The target was the DUF2529 domain-containing protein from Cytobacillus kochii.

Target sequence: MLKIFSTQLFGLFKKWQDSHEESIEDAARILAQASVGEGHIYIYGKQEMQAVGIEATEGVDALANAKVWDSSASFDDISASDRFLIITRESDDKEALLLAQHLSNQFIPFATISALPSDNTEQLASYSDVHFDLQLKQGLVPNESGKRVGYPSAIGALFIYHGIKFTLDEILADY

Starting minibinder sequence: MSEEEKKRIMQLANEAYARKLALPRRGGKSEAVRELDDQLFDIHRGPRTEEEVEAARAVLARSPEILEAAQ

Computed backbone of the complex, before any changes:
Amino acid sequence: MLKIFSTQLFGLFKKWQDSHEESIEDAARILAQASVGEGHIYIYGKQEMQAVGIEATEGVDALANAKVWDSSASFDDISASDRFLIITRESDDKEALLLAQHLSNQFIPFATISALPSDNTEQLASYSDVHFDLQLKQGLVPNESGKRVGYPSAIGALFIYHGIKFTLDEILADY
Amino acid sequence: MSEEEKKRIMQLANEAYARKLALPRRGGKSEAVRELDDQLFDIHRGPRTEEEVEAARAVLARSPEILEAAQ
Repeated sequence: MLKIFSTQLFGLFKKWQDSHEESIEDAARILAQASVGEGHIYIYGKQEMQAVGIEATEGVDALANAKVWDSSASFDDISASDRFLIITRESDDKEALLLAQHLSNQFIPFATISALPSDNTEQLASYSDVHFDLQLKQGLVPNESGKRVGYPSAIGALFIYHGIKFTLDEILADY
Repeated sequence: MSEEEKKRIMQLANEAYARKLALPRRGGKSEAVRELDDQLFDIHRGPRTEEEVEAARAVLARSPEILEAAQ
């Protein structure tokens, strides 16, 4: 099981690295605008994607000026200098869409990561300045019952996040 | 600079940056657009002197022309 999972995941890391190189640069520059100024970088992770918020605020390489976005917070607390990273399992998560819609209407730049693509017209990619689609339809490993297990949504999100963080640190080092 | 004026400059910088991100790939890599990107980034540090404020306004004033040419 773990060998199959590892082999599939290694292939996914290469795919994400190859397909998101320019988007990682764009997302890093978006977030850096808060870091060089007076804004916060808000991390809003839904469900298992809360792991990104934990990594960003509590990890060994914690992101300066990062805060976890409280879902109960008023949108009135958002300033023009703030930047957002929104991470969801579903690309059409309704609560995340309300926030993305507000940010888009206020011209506040933000990036989004989602694991499962959607055919809905209302989805995060429609509002995001930068969108990372992990393209994860199912788990990487079949079990005995024919069910797919090992859905690497949080792993994929953290992989993209670290790419953004490396690039962000490079940008800020030149400042 | 007044708080209201600062908010307006930041809003205009956000709008210009959003338009830069929407450019087709070829136009987004032009020398003029890359220079504009750097200038918009500097605005987010917060202009502090009248000279810096005027420089920020000049960048914002010419951003539509640069972005239109890059389409």

All structures and binding outcomes described here were computational predictions, and none was measured.

## Trial 1

The swap L21I altered a leucine in the binder's first helix that lay against target residues D26, I30 and D129. It yielded a looser predicted binder than the parent, meaning the best design so far (here, the starting sequence).

Isoleucine retained only the contact with target D129, and binder Y17 also lost touch with target Q33. Isoleucine matches leucine in size but branches nearer the backbone, which probably kept it from reaching the target helix bearing D26 and I30. The swap was discarded.

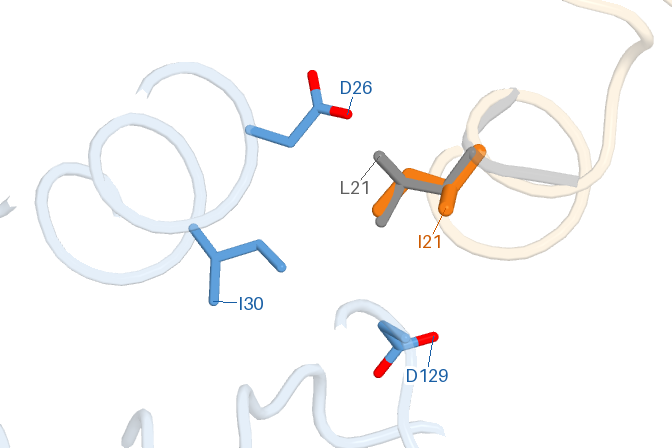
L21I beside target D26, I30 and D129, with the old side chain in gray, the new one in orange and target residues in blue. Here and below, any dashes link polar atoms that lie close in one sampled model; the description keeps to bonds found in a majority of the models.

## Trial 2

R45F replaced an arginine in the binder's third helix that rested on target V36 and Y175. Applied to the parent, it was predicted to be highly detrimental to binding.

The variant could not be placed reliably on the target, so its contacts were unknown. Arginine can lay its flexible stem on a nonpolar surface while keeping its charged tip in water, which a rigid ring may have been unable to imitate. R45 was retained.

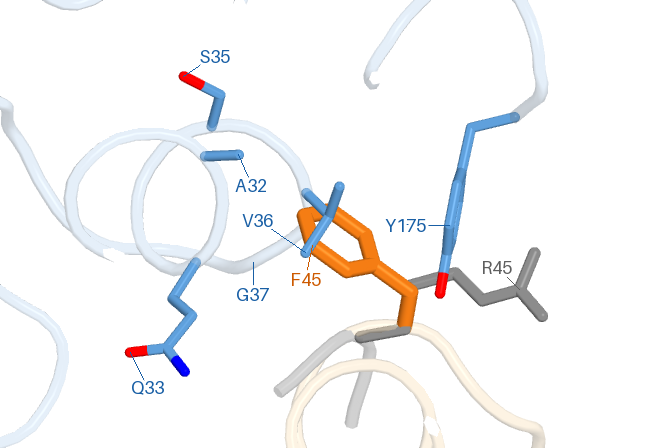
R45F overlaid on the parent's pose, near target Q33, V36 and Y175.

## Trial 3

F41W enlarged a third-helix ring that contacted target A32, Q33, V36, I171 and Y175. The swap rendered the binder far less potent in the prediction.

No dependable model of the complex emerged. Phenylalanine already fitted against a largely nonpolar patch, and the bulkier indole plausibly had too little room there. The parent was unchanged.

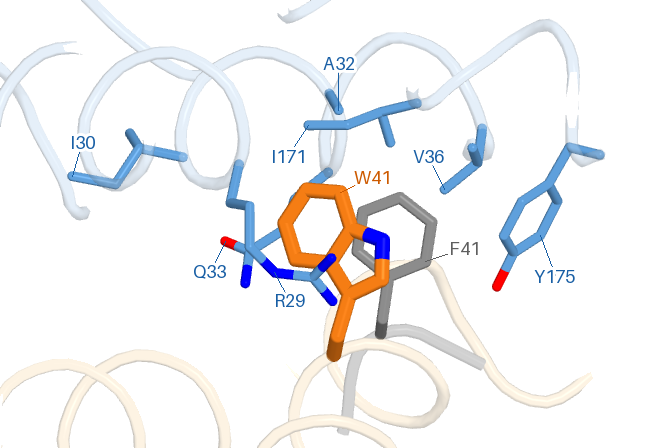
W41 in place of F41, superimposed on the parent's pose with target A32, Q33, V36, I171 and Y175.

## Trial 4

Q11T+Y17F changed two positions in the first helix. Binder Q11 had hydrogen-bonded to the backbone of target Q106, and binder Y17 had leaned on target I30 and Q33. Together the swaps yielded a tighter predicted binder.

T11 gave up the hydrogen bond and settled against target F107. F17 kept the tyrosine's partners and also reached target R29 and P109. Removing the hydroxyl may have let the ring sit more snugly, while threonine offered a methyl group to an aromatic neighbour, but their contributions could not be separated. Both were carried into the new parent.

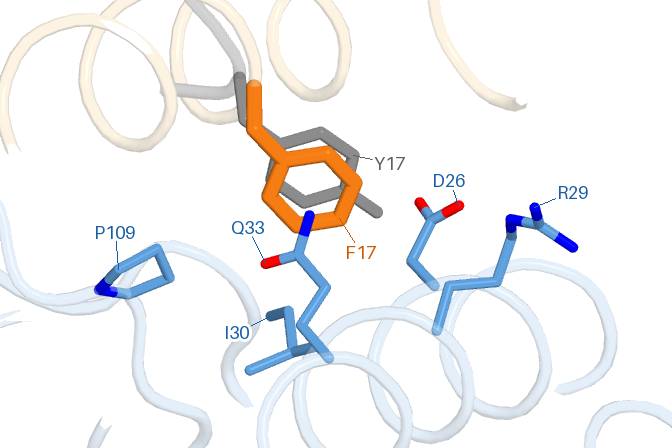
Y17F among target R29, I30, Q33 and P109.

## Trial 5

This trial combined L21Q+R25K+D37N+L40F. Binder L21 had contacted target D26, I30 and D129, and binder L40 had only grazed target Q33. Binder R25, in the second helix, and D37, in the third, had formed salt bridges with target E22 and R29, respectively. The combination was predicted to be severely detrimental to binding.

The binding mode became uncertain. Neutralizing D37 and making position 21 polar were both plausible costs, though neither was isolated. The set was dropped.

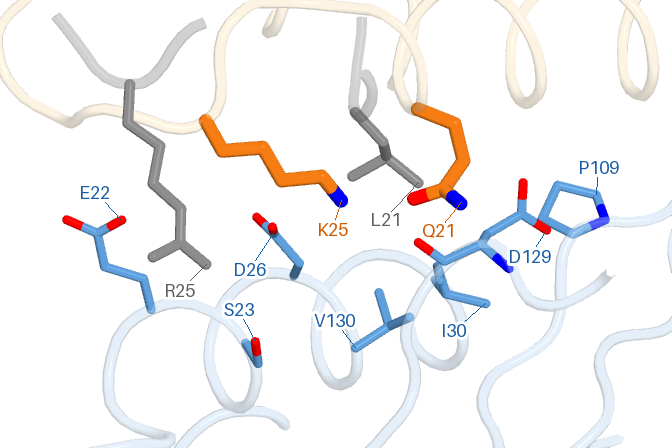
L21Q and R25K laid onto the parent's pose, near target E22, D26, I30 and D129.

## Trial 6

In K6D+D37V+F41L+R45Q, the first two swaps replaced the binder's salt-bridge partners for target E38 and R29. The others replaced the ring covering the patch around target A32 and V36, and the arginine resting on target V36 and Y175. The set rendered the binder much less potent by prediction.

No convincing complex was obtained. An aspartate at position 6 would face a like charge, valine cannot pair with arginine, and leucine covers less surface than phenylalanine. Any of these, or the loss of R45, could have contributed, and the parent stood.

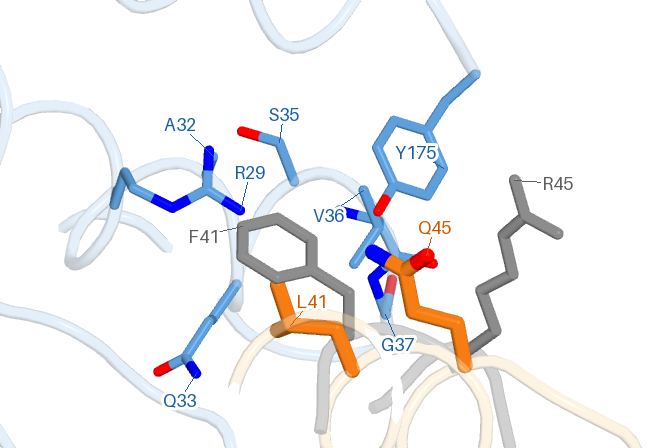
F41L and R45Q on the parent's pose, with target A32, Q33, V36 and Y175.

## Trial 7

The next set was E3P+E15L+L21H+H44R. Binder E3 had no persistent target contact, E15 touched target F107, and L21 lay against target D26, I30 and D129. Binder H44, in the third helix, rested on target Q33 and hydrogen-bonded to target R83. The swaps yielded a far looser predicted binder.

The variant had no trustworthy placement. An arginine at position 44 might have been repelled by target R83, and histidine may have been a poor substitute for L21, but the cause remained unresolved. None was kept.

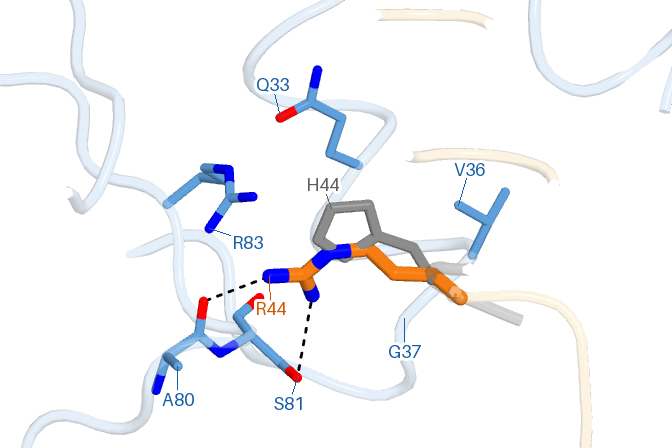
H44R near target Q33, V36 and R83.

## Trial 8

D37Y+H44Y put tyrosines in place of the binder aspartate paired with target R29 and the histidine contacting target Q33 and R83. The pair was predicted to be strongly detrimental to binding.

The model did not settle on a clear arrangement. Loss of the negative charge facing target R29 was a reasonable suspect, as in trials 5 and 6, although a poor fit of Y44 could not be excluded. Both swaps were rejected.

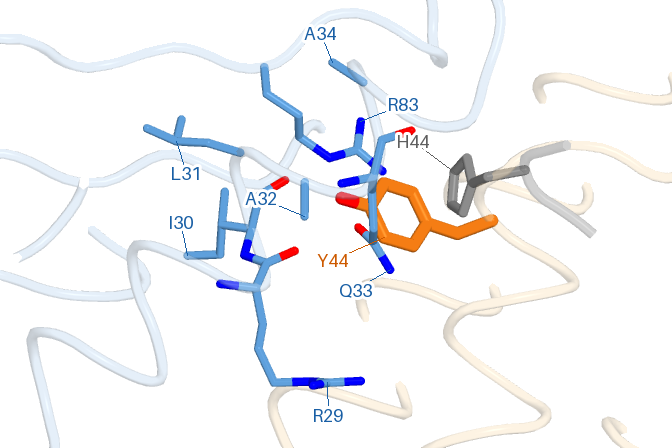
H44Y overlaid on the parent's pose beside target I30, Q33 and R83.

## Trial 9

V53A shortened a residue in the binder's fourth helix that made no lasting contact with the target. It rendered the binder neither appreciably more nor less potent in the prediction.

Alanine likewise stayed clear of the target, consistent with a position outside the interface. Binder H44 gained a hydrogen bond to target Q33, without evident benefit. The parent kept V53.

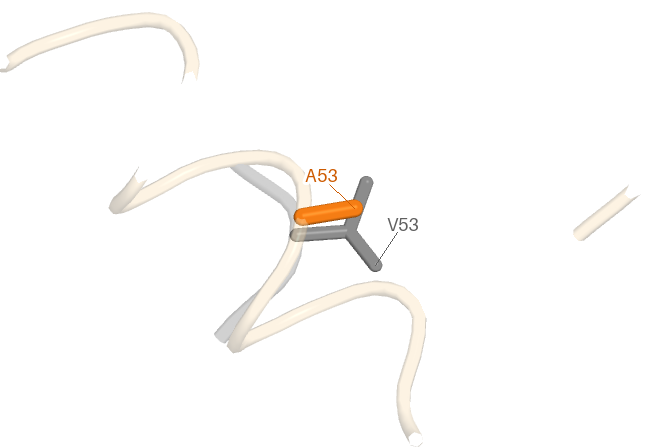
V53A, with no target residue close enough to be drawn.

## Trial 10

L40K introduced a charge at a third-helix leucine that only brushed target Q33. It yielded a much looser predicted binder.

The complex could no longer be modelled with confidence, which the leucine's marginal contact did not explain. L40 may have helped hold the binder's own helices in position, so that a charged replacement disturbed the binding face indirectly. Leucine was retained.

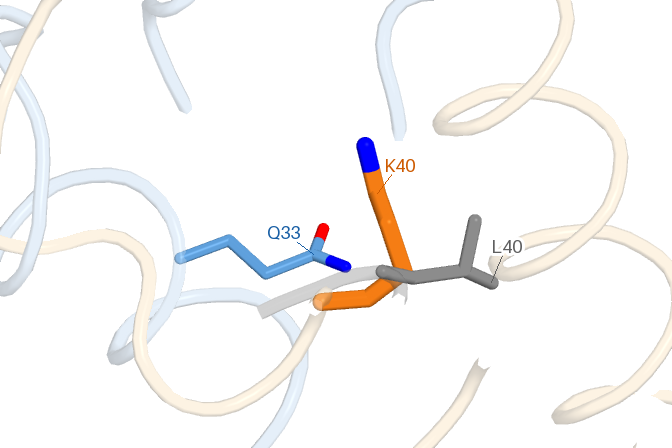
L40K superimposed on the parent's pose next to target Q33.

## Trial 11

A13F+E15L+K20F+H44R changed three first-helix residues and one in the third helix. Binder A13 had no regular target partner, E15 touched target F107, K20 sat near the like-charged target R29, and H44 contacted target Q33 and R83. Applied together, the swaps were predicted to be very detrimental to binding.

No reliable pose was found, so any relief from removing the charge of K20 was hidden. E15L and H44R had also appeared together in trial 7, casting suspicion on them, but the two added rings could equally have crowded the binder. The set was discarded.

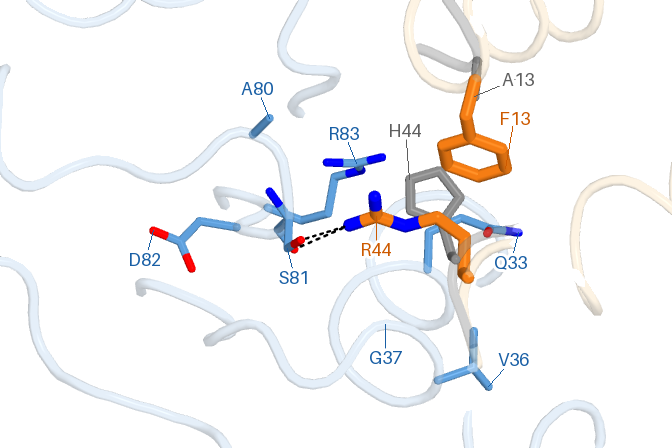
H44R and A13F, with target Q33, A80, S81 and R83.

## Trial 12

L40I+R45E altered the binder leucine at the edge of target Q33 and the arginine lying on target V36 and Y175. The pair rendered the binder far less potent, as computed.

Its position on the target was ill defined. Since R45F alone had been damaging, shortening this side chain and reversing its charge was a likely cause. Position 40 had also proved sensitive, however, so isoleucine may have shared responsibility. Neither swap was adopted.

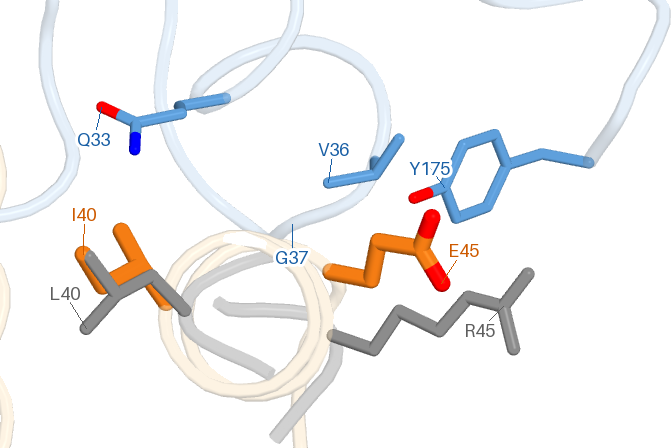
R45E and L40I laid onto the parent's pose, near target Q33, V36 and Y175.

## Trial 13

E15M replaced the first-helix glutamate that lay against target F107. It yielded a tighter predicted binder.

Methionine contacted the same ring, while binder N14 ceased to pack against it. A flexible, uncharged, sulfur-containing side chain probably suited the aromatic surface better than a carboxylate did. Leucine at this position had appeared only alongside other swaps, so its own suitability remained unknown. M15 joined T11 and F17 in the parent.

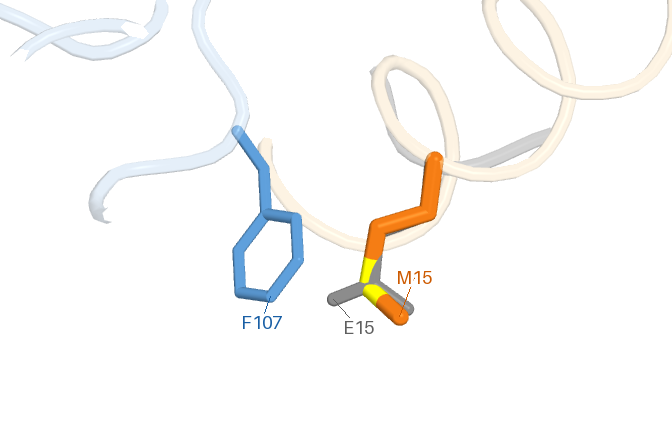
E15M beside target F107.

## Trial 14

The swaps were L21H+D37K+F41L+H44E. In the parent, L21 touched target D26 and I30, D37 paired with target R29, F41 covered the patch around target A32, V36 and Y175, and H44 contacted target Q33 and R83. The set was predicted to be highly detrimental to binding.

No credible bound structure resulted. Lysine at position 37 would confront target R29 with a like charge, and the swaps at 21 and 41 may have weakened packing, but individual effects were not resolved. The parent was kept.

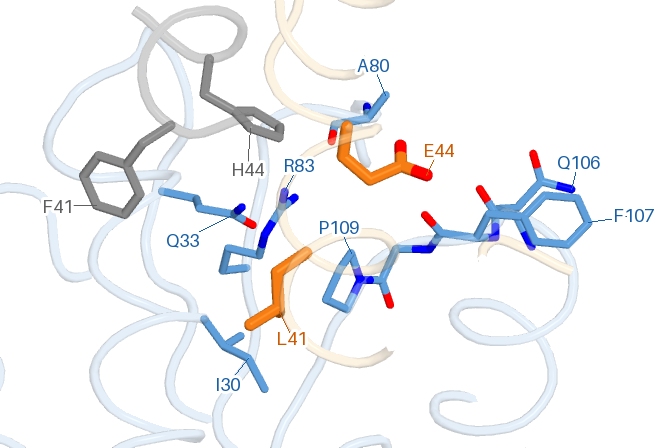
F41L and H44E on the parent's pose, with target I30, Q33, R83 and F107.

## Trial 15

E3P+D37E+H44W+V53A changed two binder residues without stable target contacts, E3 and V53, along with the aspartate paired with target R29 and the histidine contacting target Q33 and R83. The combination rendered the binder more potent in the prediction.

E37 preserved the salt bridge and also packed against target R29, whereas W44 rested on target Q33 without the hydrogen bond to R83. P3 and A53 remained off the interface. Binder D38 gained a hydrogen bond to target Y175, and binder K20 no longer sat close to target R29. Binder F17 and L21 lost contact with target P109 and I30, respectively.

The longer acid and broader ring may have fitted better, but neither was tested alone, and V53A had been neutral in an earlier parent. All four swaps were carried forward.

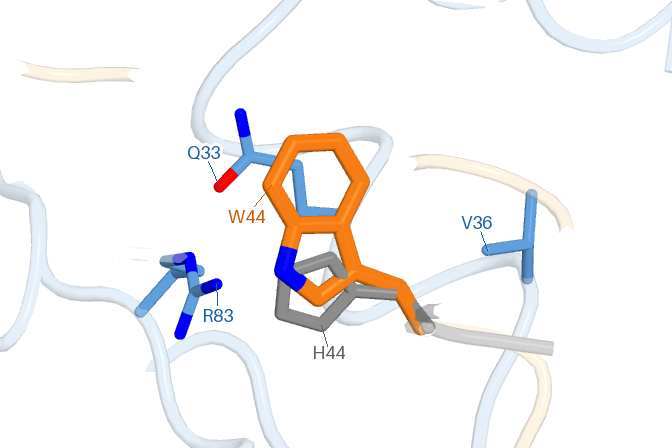
H44W with target Q33, V36 and R83.

## Overall best design

The best design, from trial 15, carried E3P+Q11T+E15M+Y17F+D37E+H44W+V53A. It had a confidently modelled interface and was predicted to bind far better than the starting sequence.

Final sequence: MSPEEKKRIMTLANMAFARKLALPRRGGKSEAVRELEDQLFDIWRGPRTEEEAEAARAVLARSPEILEAAQ

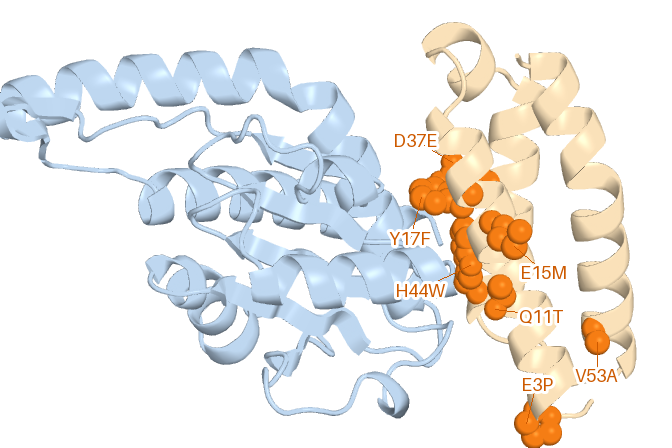
The whole final complex, with the target in pale blue, the binder in pale orange and side chains that differ from the start as orange spheres.

## What the predictions favored

On the binder's first helix, the predictions favored uncharged packing, with methionine at 15 against target F107, leucine at 21 against target D26 and, as a pair, threonine at 11 on target F107 and phenylalanine at 17 on target I30 and Q33. Binder N14, never varied, supplied hydrogen bonds to target R83 and the backbone of target A80 and F107.

On the third helix, they favored phenylalanine at 41 and arginine at 45 over target V36 and Y175, supported by leucine at 40. Tryptophan at 44 was accommodated against target Q33. Complementary charges completed the interface: binder K6 faced target E38, binder R25 and K29 faced target E22, and an acid at 37 faced target R29.

The clearest swaps to avoid were F41W, R45F and L40K, followed by L21I, each unfavorable on its own. Every variant lacking an acid at 37 or carrying arginine at 44 was also predicted to bind much worse, although those changes always came with others.